# Mutations in a minibinder against a chemoreceptor zinc-binding domain-containing protein

The target was a chemoreceptor zinc-binding domain-containing protein from Pseudomonadota.

Target sequence: MVHTHTAHDPVLDHSRRMTKEEALRQVRLAKSSHIRWRAYVQAMVAGLKIEEKRAPIHHKECDFGHWFYNDGFRAFGHWQIYQDVEYSHELLHAVYQLVFNACGNGEQARAAALAEQLVGISHSLLEAIALLEEEMQASSQELF

Starting binder sequence: MTTEEKVGELLLEALALMANTPDKEKRQEIADRFFDEVDYLAEKQSPPDDFDLFDRQLSFFVRKAAEVRLDKNAEEKYKTLFEEEVLQ

Here is the predicted structure of the unmutated complex.
């Protein structure tokens, strides 16, 4: 085991590794966040304005993205399914940007069409997240 | 009542209130309350078992609710349609 730091530097301490239970919680939160995101997109298409901080355009700025590209990436970034989730997640944010821009331009019919495409991407992302969850559950490791 | 039905009802109510609210800042307050309630529901609910059904219900409801913004009487009109087309 490569020594990195003592207990007095908790940012780099081995105690920062996550348990399987903690990783599964993050996956469950990611699924719940997608319910929220789908509702947000549909509300935007209906004409409600949403603040960017509630539904960030950039994929690294949403709550899932913060975990996914930091602690999650360190633990699972080499897994193929993690990379599949990464692709779908970035695609979802890219299409979301198009919906956001269309709504801002008053192009509601175009926004609605783009929102339908986003629904399909969200479905694919949730399927990939489910496979990631299965791989986490099947792992014999207790710490990641 | 499912999370989808609750979200749809909250959205329709928000749109109807906004249609009768001429002040832009007050309309945004109504929208923000809708988003806060969605956030609360998402924290407390498990993911739906059937996302295809969830998506169809929400898409239908949002499409119909968008017409409420243009017609002050549309809430009552679309409430009956929603019950017939989505809840059956």
């Amino acid at each position: 085991m490569v020594h990195t730091h003592t207990a007095h530097d908790p940012v780099l301490d081995h105690s920062r590794r996550m348990t399987k239970e903690e990783a599964l919680r993050q996956v469950r939160l990611a699924k719940s966040s997608h319910i929220r995101w789908r509702a947000y997109v549909q509300a935007m298409v209906a004409g409600l304005k949403i603040e960017e901080k509630r539904a960030p355009i950039h994929h690294k700025e949403c709550d899932f993205g913060h975990w996914f590209y930091n602690d999650g990436f360190r633990a699972f970034g080499h897994w193929q399914i993690y990379q599949d989730v990464e692709y779908s997640h970035e695609l979802l944010h890219a299409v979301y940007q198009l919906v956001f821009n269309a709504c801002g331009n008053g192009e509601q019919a175009r926004a609605a069409a783009l929102a339908e495409q986003l629904v399909g991407i969200s479905h694919s992302l949730l399927e990939a997240i489910a496979l990631l969850e299965e791989e986490m559950q099947a792992s014999s490791q207790e710490l990641f | 009542m499912t999370t989808e039905e609750k979200v749809g009802e909250l959205l329709l109510e928000a749109l109807a209130l906004m249609a009768n609210t001429p002040d832009k800042e007050k309309r945004q307050e109504i929208a923000d309350r809708f988003f806060d309630e969605v956030d609360y529901l998402a924290e407390k609910q498990s993911p739906p078992d059937d996302f295809d059904l969830f998506d169809r219900q929400l898409s239908f409801f949002v499409r119909k609710a968008a017409e409420v913004r243009l017609d002050k009487n549309a809430e009552e009109k679309y409430k009956t349609l929603f019950e017939e087309e989505v809840l059956q």

All structures and binding effects described here were computed, and experiments might show something different.

## L11E and L58D

Changing the binder from L to E at position 11 and L to D at position 58 was predicted to destabilize the complex severely. In the parent, the best design so far, helix 1 residue L11 lay against target A43 and L48, and helix 3 residue L58 against target R38 and Q42. The mutant had no reliable pose, plausibly because burying carboxylates in place of leucines costs hydration.

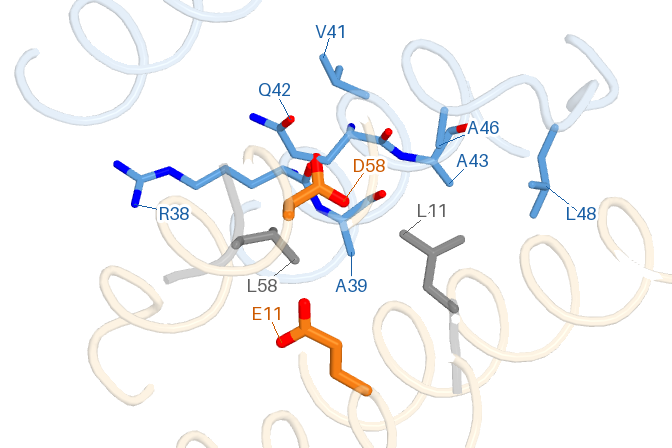
Binder L58D and L11E on the parent's pose near target R38, Q42, A43 and L48, with old side chains gray, new ones orange and target residues blue. Here and below, any dashes link polar atoms that lie close in one sampled model; the text counts only contacts that most of the models share.

## L15F and F54D

A mutant with L to F at position 15 and F to D at position 54 was expected to be a much weaker binder. Binder L15 had touched target A46 and L48, while helix 3 residue F54 had covered target I35 and R38. No dependable pose emerged. Aspartate probably replaced the ring poorly, although crowding at position 15 could also have contributed.

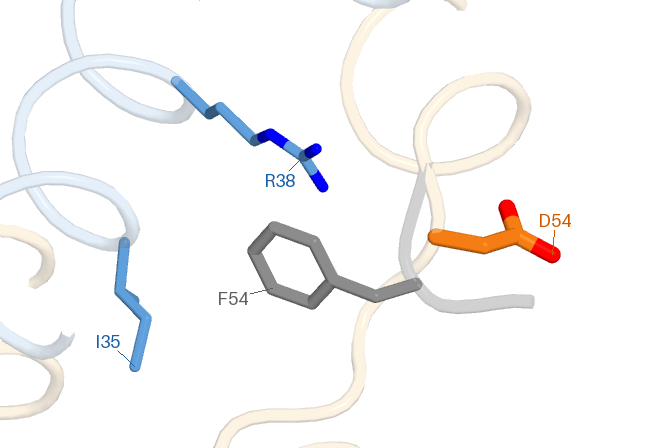
Binder F54D on the parent's pose, with target I35 and R38.

## L15M, Q28F and D52F

Together, L to M at position 15, Q to F at position 28 and D to F at position 52 underperformed badly in silico. Binder Q28, in helix 2, had hydrogen-bonded to the backbone of target K49, which a phenylalanine side chain cannot do. Binder D52 had only grazed target H123. The mutant could not be placed reliably, leaving the responsible mutation unclear.

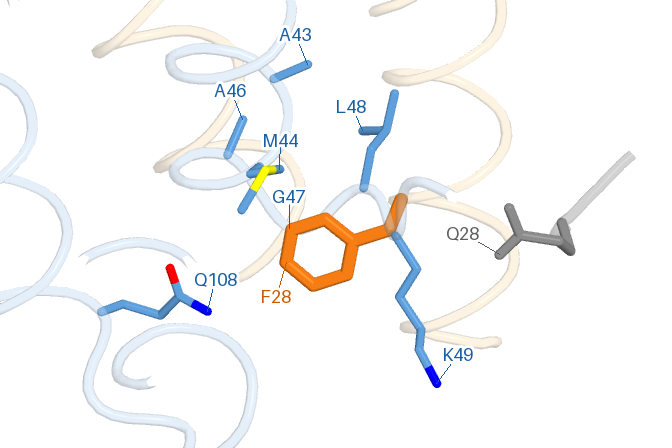
Binder Q28F on the parent's pose, near target A46, G47, L48 and K49.

## F35Y and P48E

The pair F to Y at position 35 and P to E at position 48 left predicted binding about unchanged. Binder Y35, in helix 2, kept the ring's contacts with target Y40, A43, L48, K49, I50 and R54, and added a hydrogen bond to the target L48 backbone. Binder loop residue P48 had rested on target I35, whereas E48 approached the like-charged target E133. Gains and losses may have cancelled.

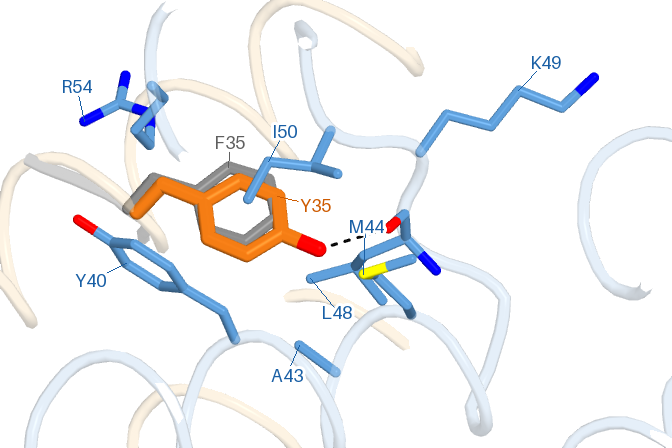
Binder F35Y among target Y40, A43, L48, K49, I50 and R54.

## M18S, D55F and L58I

Introducing M to S at position 18, D to F at position 55 and L to I at position 58 was predicted to impair binding. Binder M18 had contacted target L48, and helix 3 residue D55 had touched target V119 and formed a salt bridge with target R38. The mutant's pose was uncertain. Losing that charge pair was a plausible cause, as was altered packing at either other position.

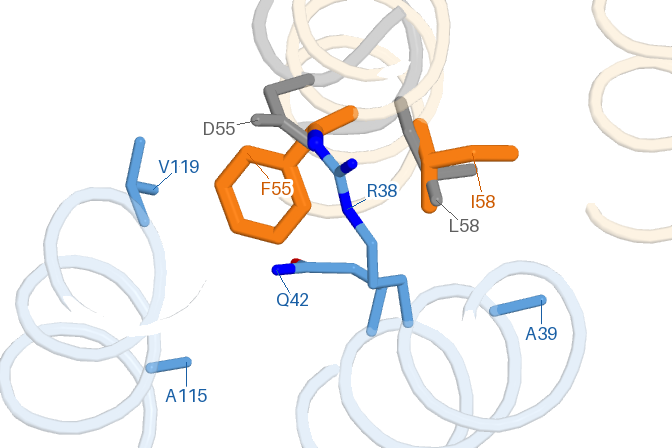
Binder D55F and L58I near target R38, Q42 and V119.

## T21D and F54S

The combination of T to D at position 21 and F to S at position 54 was expected to hurt, and yielded no trustworthy pose. Binder loop residue T21 had no consistent target contact. The likelier cause was therefore serine's inability to cover target I35 and R38 as binder F54 had.

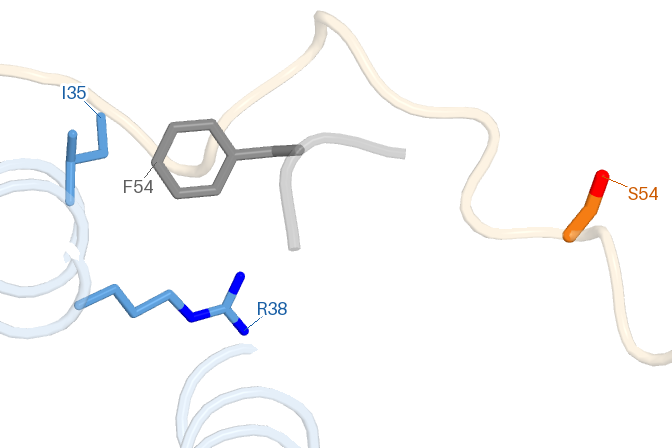
Binder F54S on the parent's pose, with target I35 and R38.

## S46D, F51L and E84K

The mutant carrying S to D at position 46, F to L at position 51 and E to K at position 84 outperformed the parent in silico and replaced it. Binder loop position 46 went from brushing target I35 to brushing target R28 and S32, perhaps helped by attraction to the arginine. Binder L51 retained the contact with target L126, and position 84, in helix 4, still made no steady contact. Binder D55 gained packing against target H123, while binder L58 lost target Q42. These small differences did not clearly explain the gain.

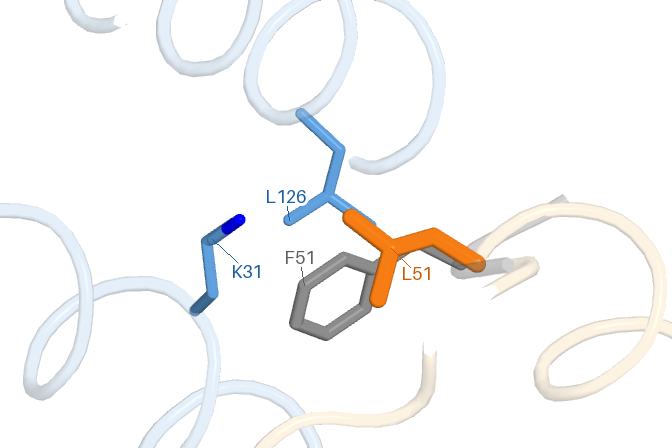
Binder F51L near target K31 and L126, with the old binder laid onto the new pose.

## D46Q and F54R

Substituting D to Q at position 46 and F to R at position 54 was predicted to destabilize the complex greatly. Neither new side chain held a contact, whereas binder D46 had skimmed target R28 and S32 and binder F54 had sat against target H34 and I35. The pose shifted, and binder D55 lost its links to target R38 and H123. As with aspartate and serine, a polar residue at position 54 seemed ill suited to this nonpolar spot.

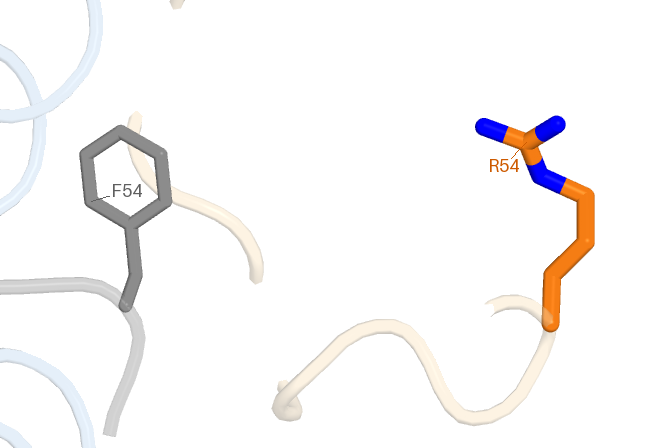
Binder F54R, with the old binder laid onto the new pose and no target residue close enough to draw.

## T3N, D52S and S59A

In silico performance was essentially unchanged by T to N at position 3, D to S at position 52 and S to A at position 59. Binder N3 sat more closely against target I35 than threonine had. Binder S52 lost a marginal contact with target H123, and binder A59 lacked serine's hydrogen bond to target R38. That bond appeared dispensable, or was offset by new packing on target A39 and Q42.

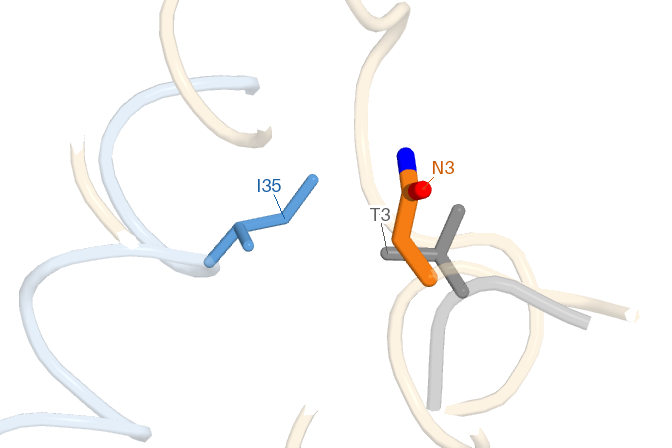
Binder T3N beside target I35.

## Q28M, D39E and D55L

Binding was predicted to be heavily impaired by Q to M at position 28, D to E at position 39 and D to L at position 55. Binder D39, in helix 2, had hydrogen-bonded to target Y40 and paired with target R54, a geometry that the longer glutamate might not preserve. The nonpolar replacements could not reproduce the side-chain bonds from binder Q28 to the target K49 backbone or from binder D55 to target R38 and H123. No credible pose remained.

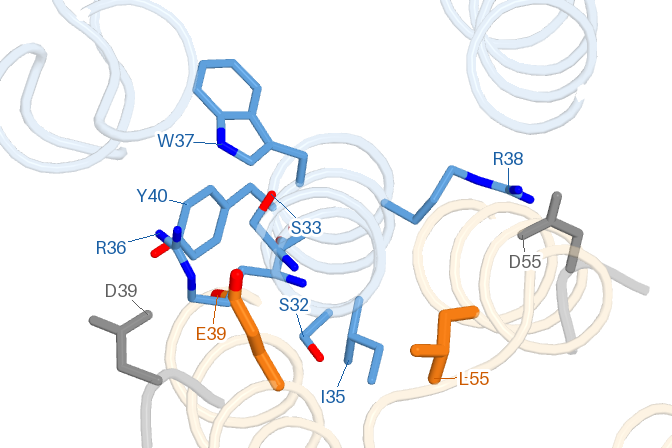
Binder D55L and D39E on the parent's pose, near target R36, R38 and Y40.

## F35D, L51V and L58E

A far weaker binder was expected from F to D at position 35, L to V at position 51 and L to E at position 58. Binder F35 had nestled among target Y40, A43 and L48 through I50, while binder L51 and L58 had touched target L126 and R38, respectively. The mutant could not be positioned with confidence. Replacing the broadly packed ring with a small charged group probably mattered, although it was not tested alone.

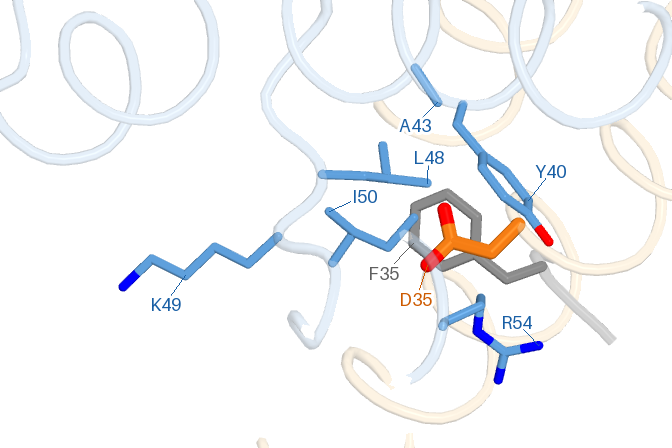
Binder F35D on the parent's pose, among target Y40, A43, L48, K49, I50 and R54.

## Q28N and K44N

Changing Q to N at position 28 and K to N at position 44 was predicted to stabilize the complex substantially, and this mutant became the parent. The shorter binder N28 kept the hydrogen bond to the target K49 backbone and also packed against that residue. Binder position 44, likewise in helix 2, had no steady contact before or after.

The pose shifted. Binder L11, L15 and M18 left target L48, binder D32 gained a salt bridge with target R54, and binder P47 met target L29, although binder E43 approached the like-charged target D63. Removing a lysine may have suited the arginine-rich target surface, but neither mutation could be credited alone.

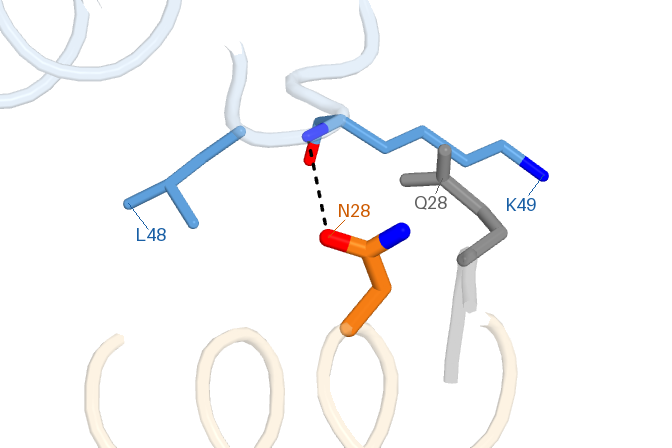
Binder Q28N with target L48 and K49.

## E43Y, P47E and A65Y

The mutations E to Y at position 43, P to E at position 47 and A to Y at position 65 were expected neither to help nor to hurt appreciably. Binder Y43 traded a salt bridge with target R36 for a hydrogen bond to target D63, removing the like-charge pairing. Binder E47 kept target L29 but lost proline's packing on target R25 and R28. Binder Y65, in helix 3, added contact with target A46 and a hydrogen bond to the target L48 backbone. Lost contacts from binder N28 and D32 may have offset these gains.

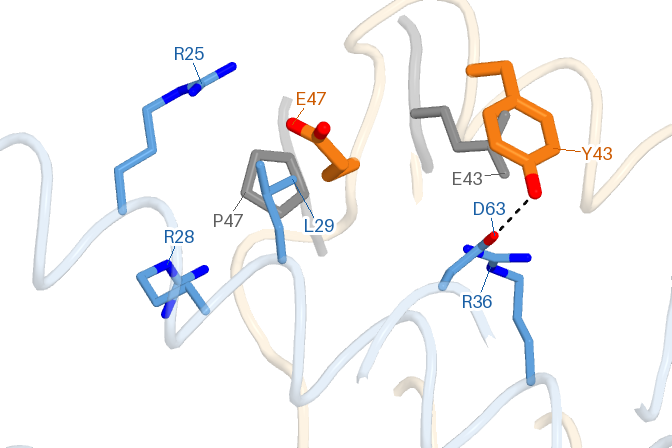
Binder P47E and E43Y with target R25, R28, L29, R36 and D63.

## D32Y, F35M and P48L

With D to Y at position 32, F to M at position 35 and P to L at position 48, the mutant underperformed in silico. Binder Y32 hydrogen-bonded to target E51 but gave up the salt bridge with target R54. Binder M35 touched only target Y40, where the ring had also reached target I50 and R54, and binder L48 largely lost proline's contact with target S32. A looser hold around target R54 was a plausible explanation.

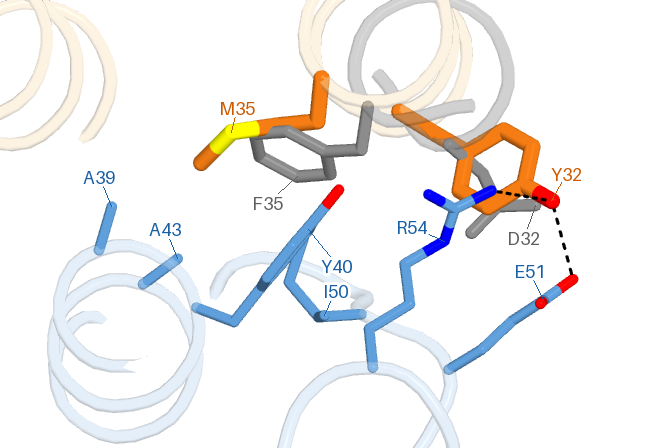
Binder F35M and D32Y near target Y40, I50, E51 and R54.

## D36Q, D39F and P48E

Combining D to Q at position 36, D to F at position 39 and P to E at position 48 was expected to hurt considerably. Binder Q36 lost the salt bridge with target R54. Binder F39 lay against target R36 and R54 but forfeited salt bridges to both and a hydrogen bond to target Y40. Binder E48 left target S32 and only skimmed target R28. Packing apparently could not replace charge pairing at these arginines.

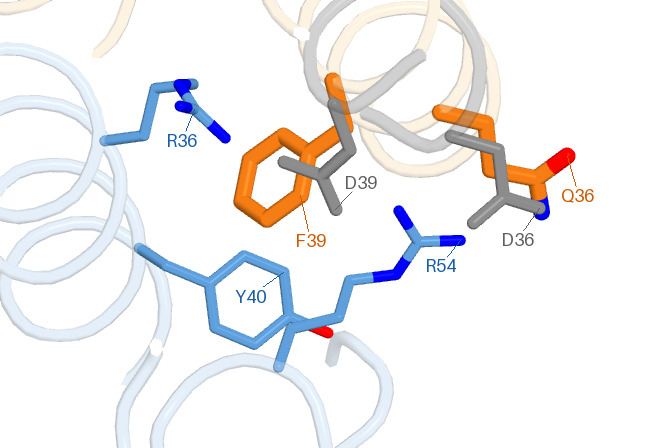
Binder D39F and D36Q with target R36, Y40 and R54.

## D36E and L51F

Predicted stability hardly moved with D to E at position 36 and L to F at position 51. Binder E36 lost the salt bridge with target R54, while binder F51 added target R28 to leucine's contacts with target K31, S32 and I35. Unless the extra packing compensated, this bridge was dispensable, pointing toward position 39 as the larger loss in the preceding mutant.

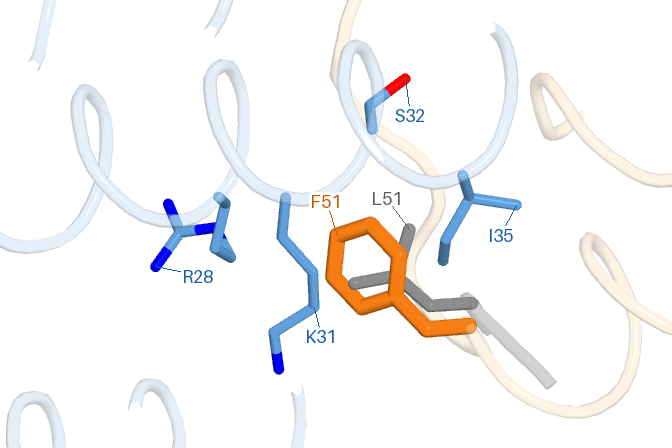
Binder L51F with target R28, K31, S32 and I35.

## E43P and P47A

A mutant with E to P at position 43 and P to A at position 47 performed on a par with the parent in silico. Binder P43 shed both the salt bridge with target R36 and the unfavorable proximity to target D63, effects that may have balanced. Binder A47 kept target R28 and L29 but lost target R25. The hydrogen bond from binder N28 to target K49 also disappeared, suggesting that it was not essential in this pose.

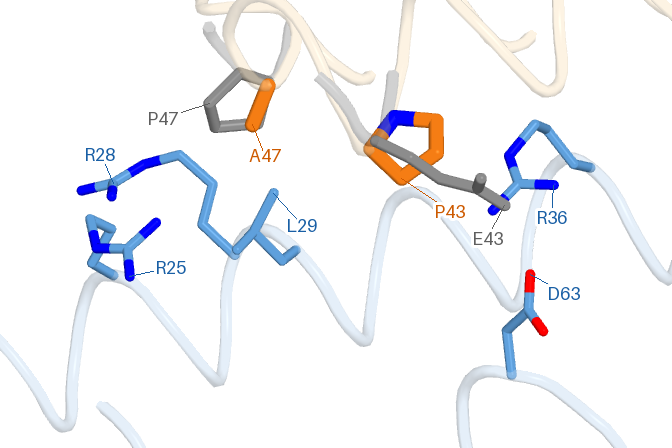
Binder P47A and E43P with target R25, R28, L29, R36 and D63.

## Final design and target preferences

The best design carried Q to N at position 28, K to N at position 44, S to D at position 46, F to L at position 51 and E to K at position 84. It was expected to be a much stronger binder than the starting design, with a confidently modelled interface.

Final binder sequence: MTTEEKVGELLLEALALMANTPDKEKRNEIADRFFDEVDYLAENQDPPDDLDLFDRQLSFFVRKAAEVRLDKNAEEKYKTLFEKEVLQ

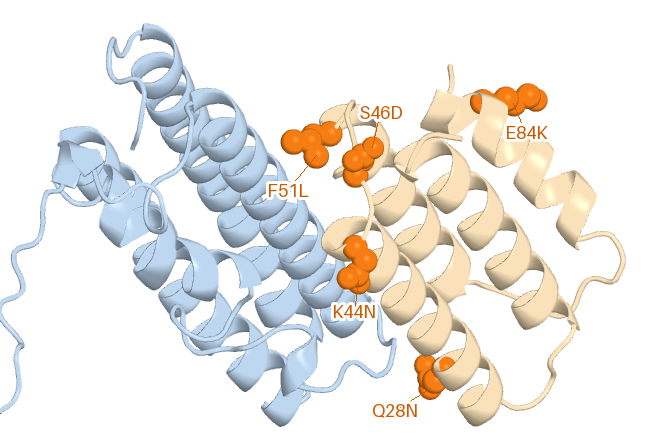
The final complex, with the target pale blue, the binder pale orange and side chains that differ from the start as orange spheres.

The predictions favored acidic side chains on binder helices 2 and 3 and the connecting loop, facing the target's arginines. Binder D39 bridged target R36 and R54 and hydrogen-bonded to target Y40. Binder D32 and D36 also paired with target R54, and binder D46, D49 and D55 with target R25, R28 and R38, respectively.

Nonpolar packing accompanied these charges. The models favored an aromatic residue at binder position 35 against target Y40 and I50, phenylalanine at 54 against target I35, leucine or phenylalanine at 51, and leucine at 58 against target R36 and A39. A small amide suited binder position 28 beside target K49, while positions 43 and 47 tolerated varied side chains.

Because every mutant combined mutations, individual preferences remained inferences. The predictions argued against polar residues at binder position 54, acids at 35 or 58, and hydrophobic replacements for N28, D39 or D55.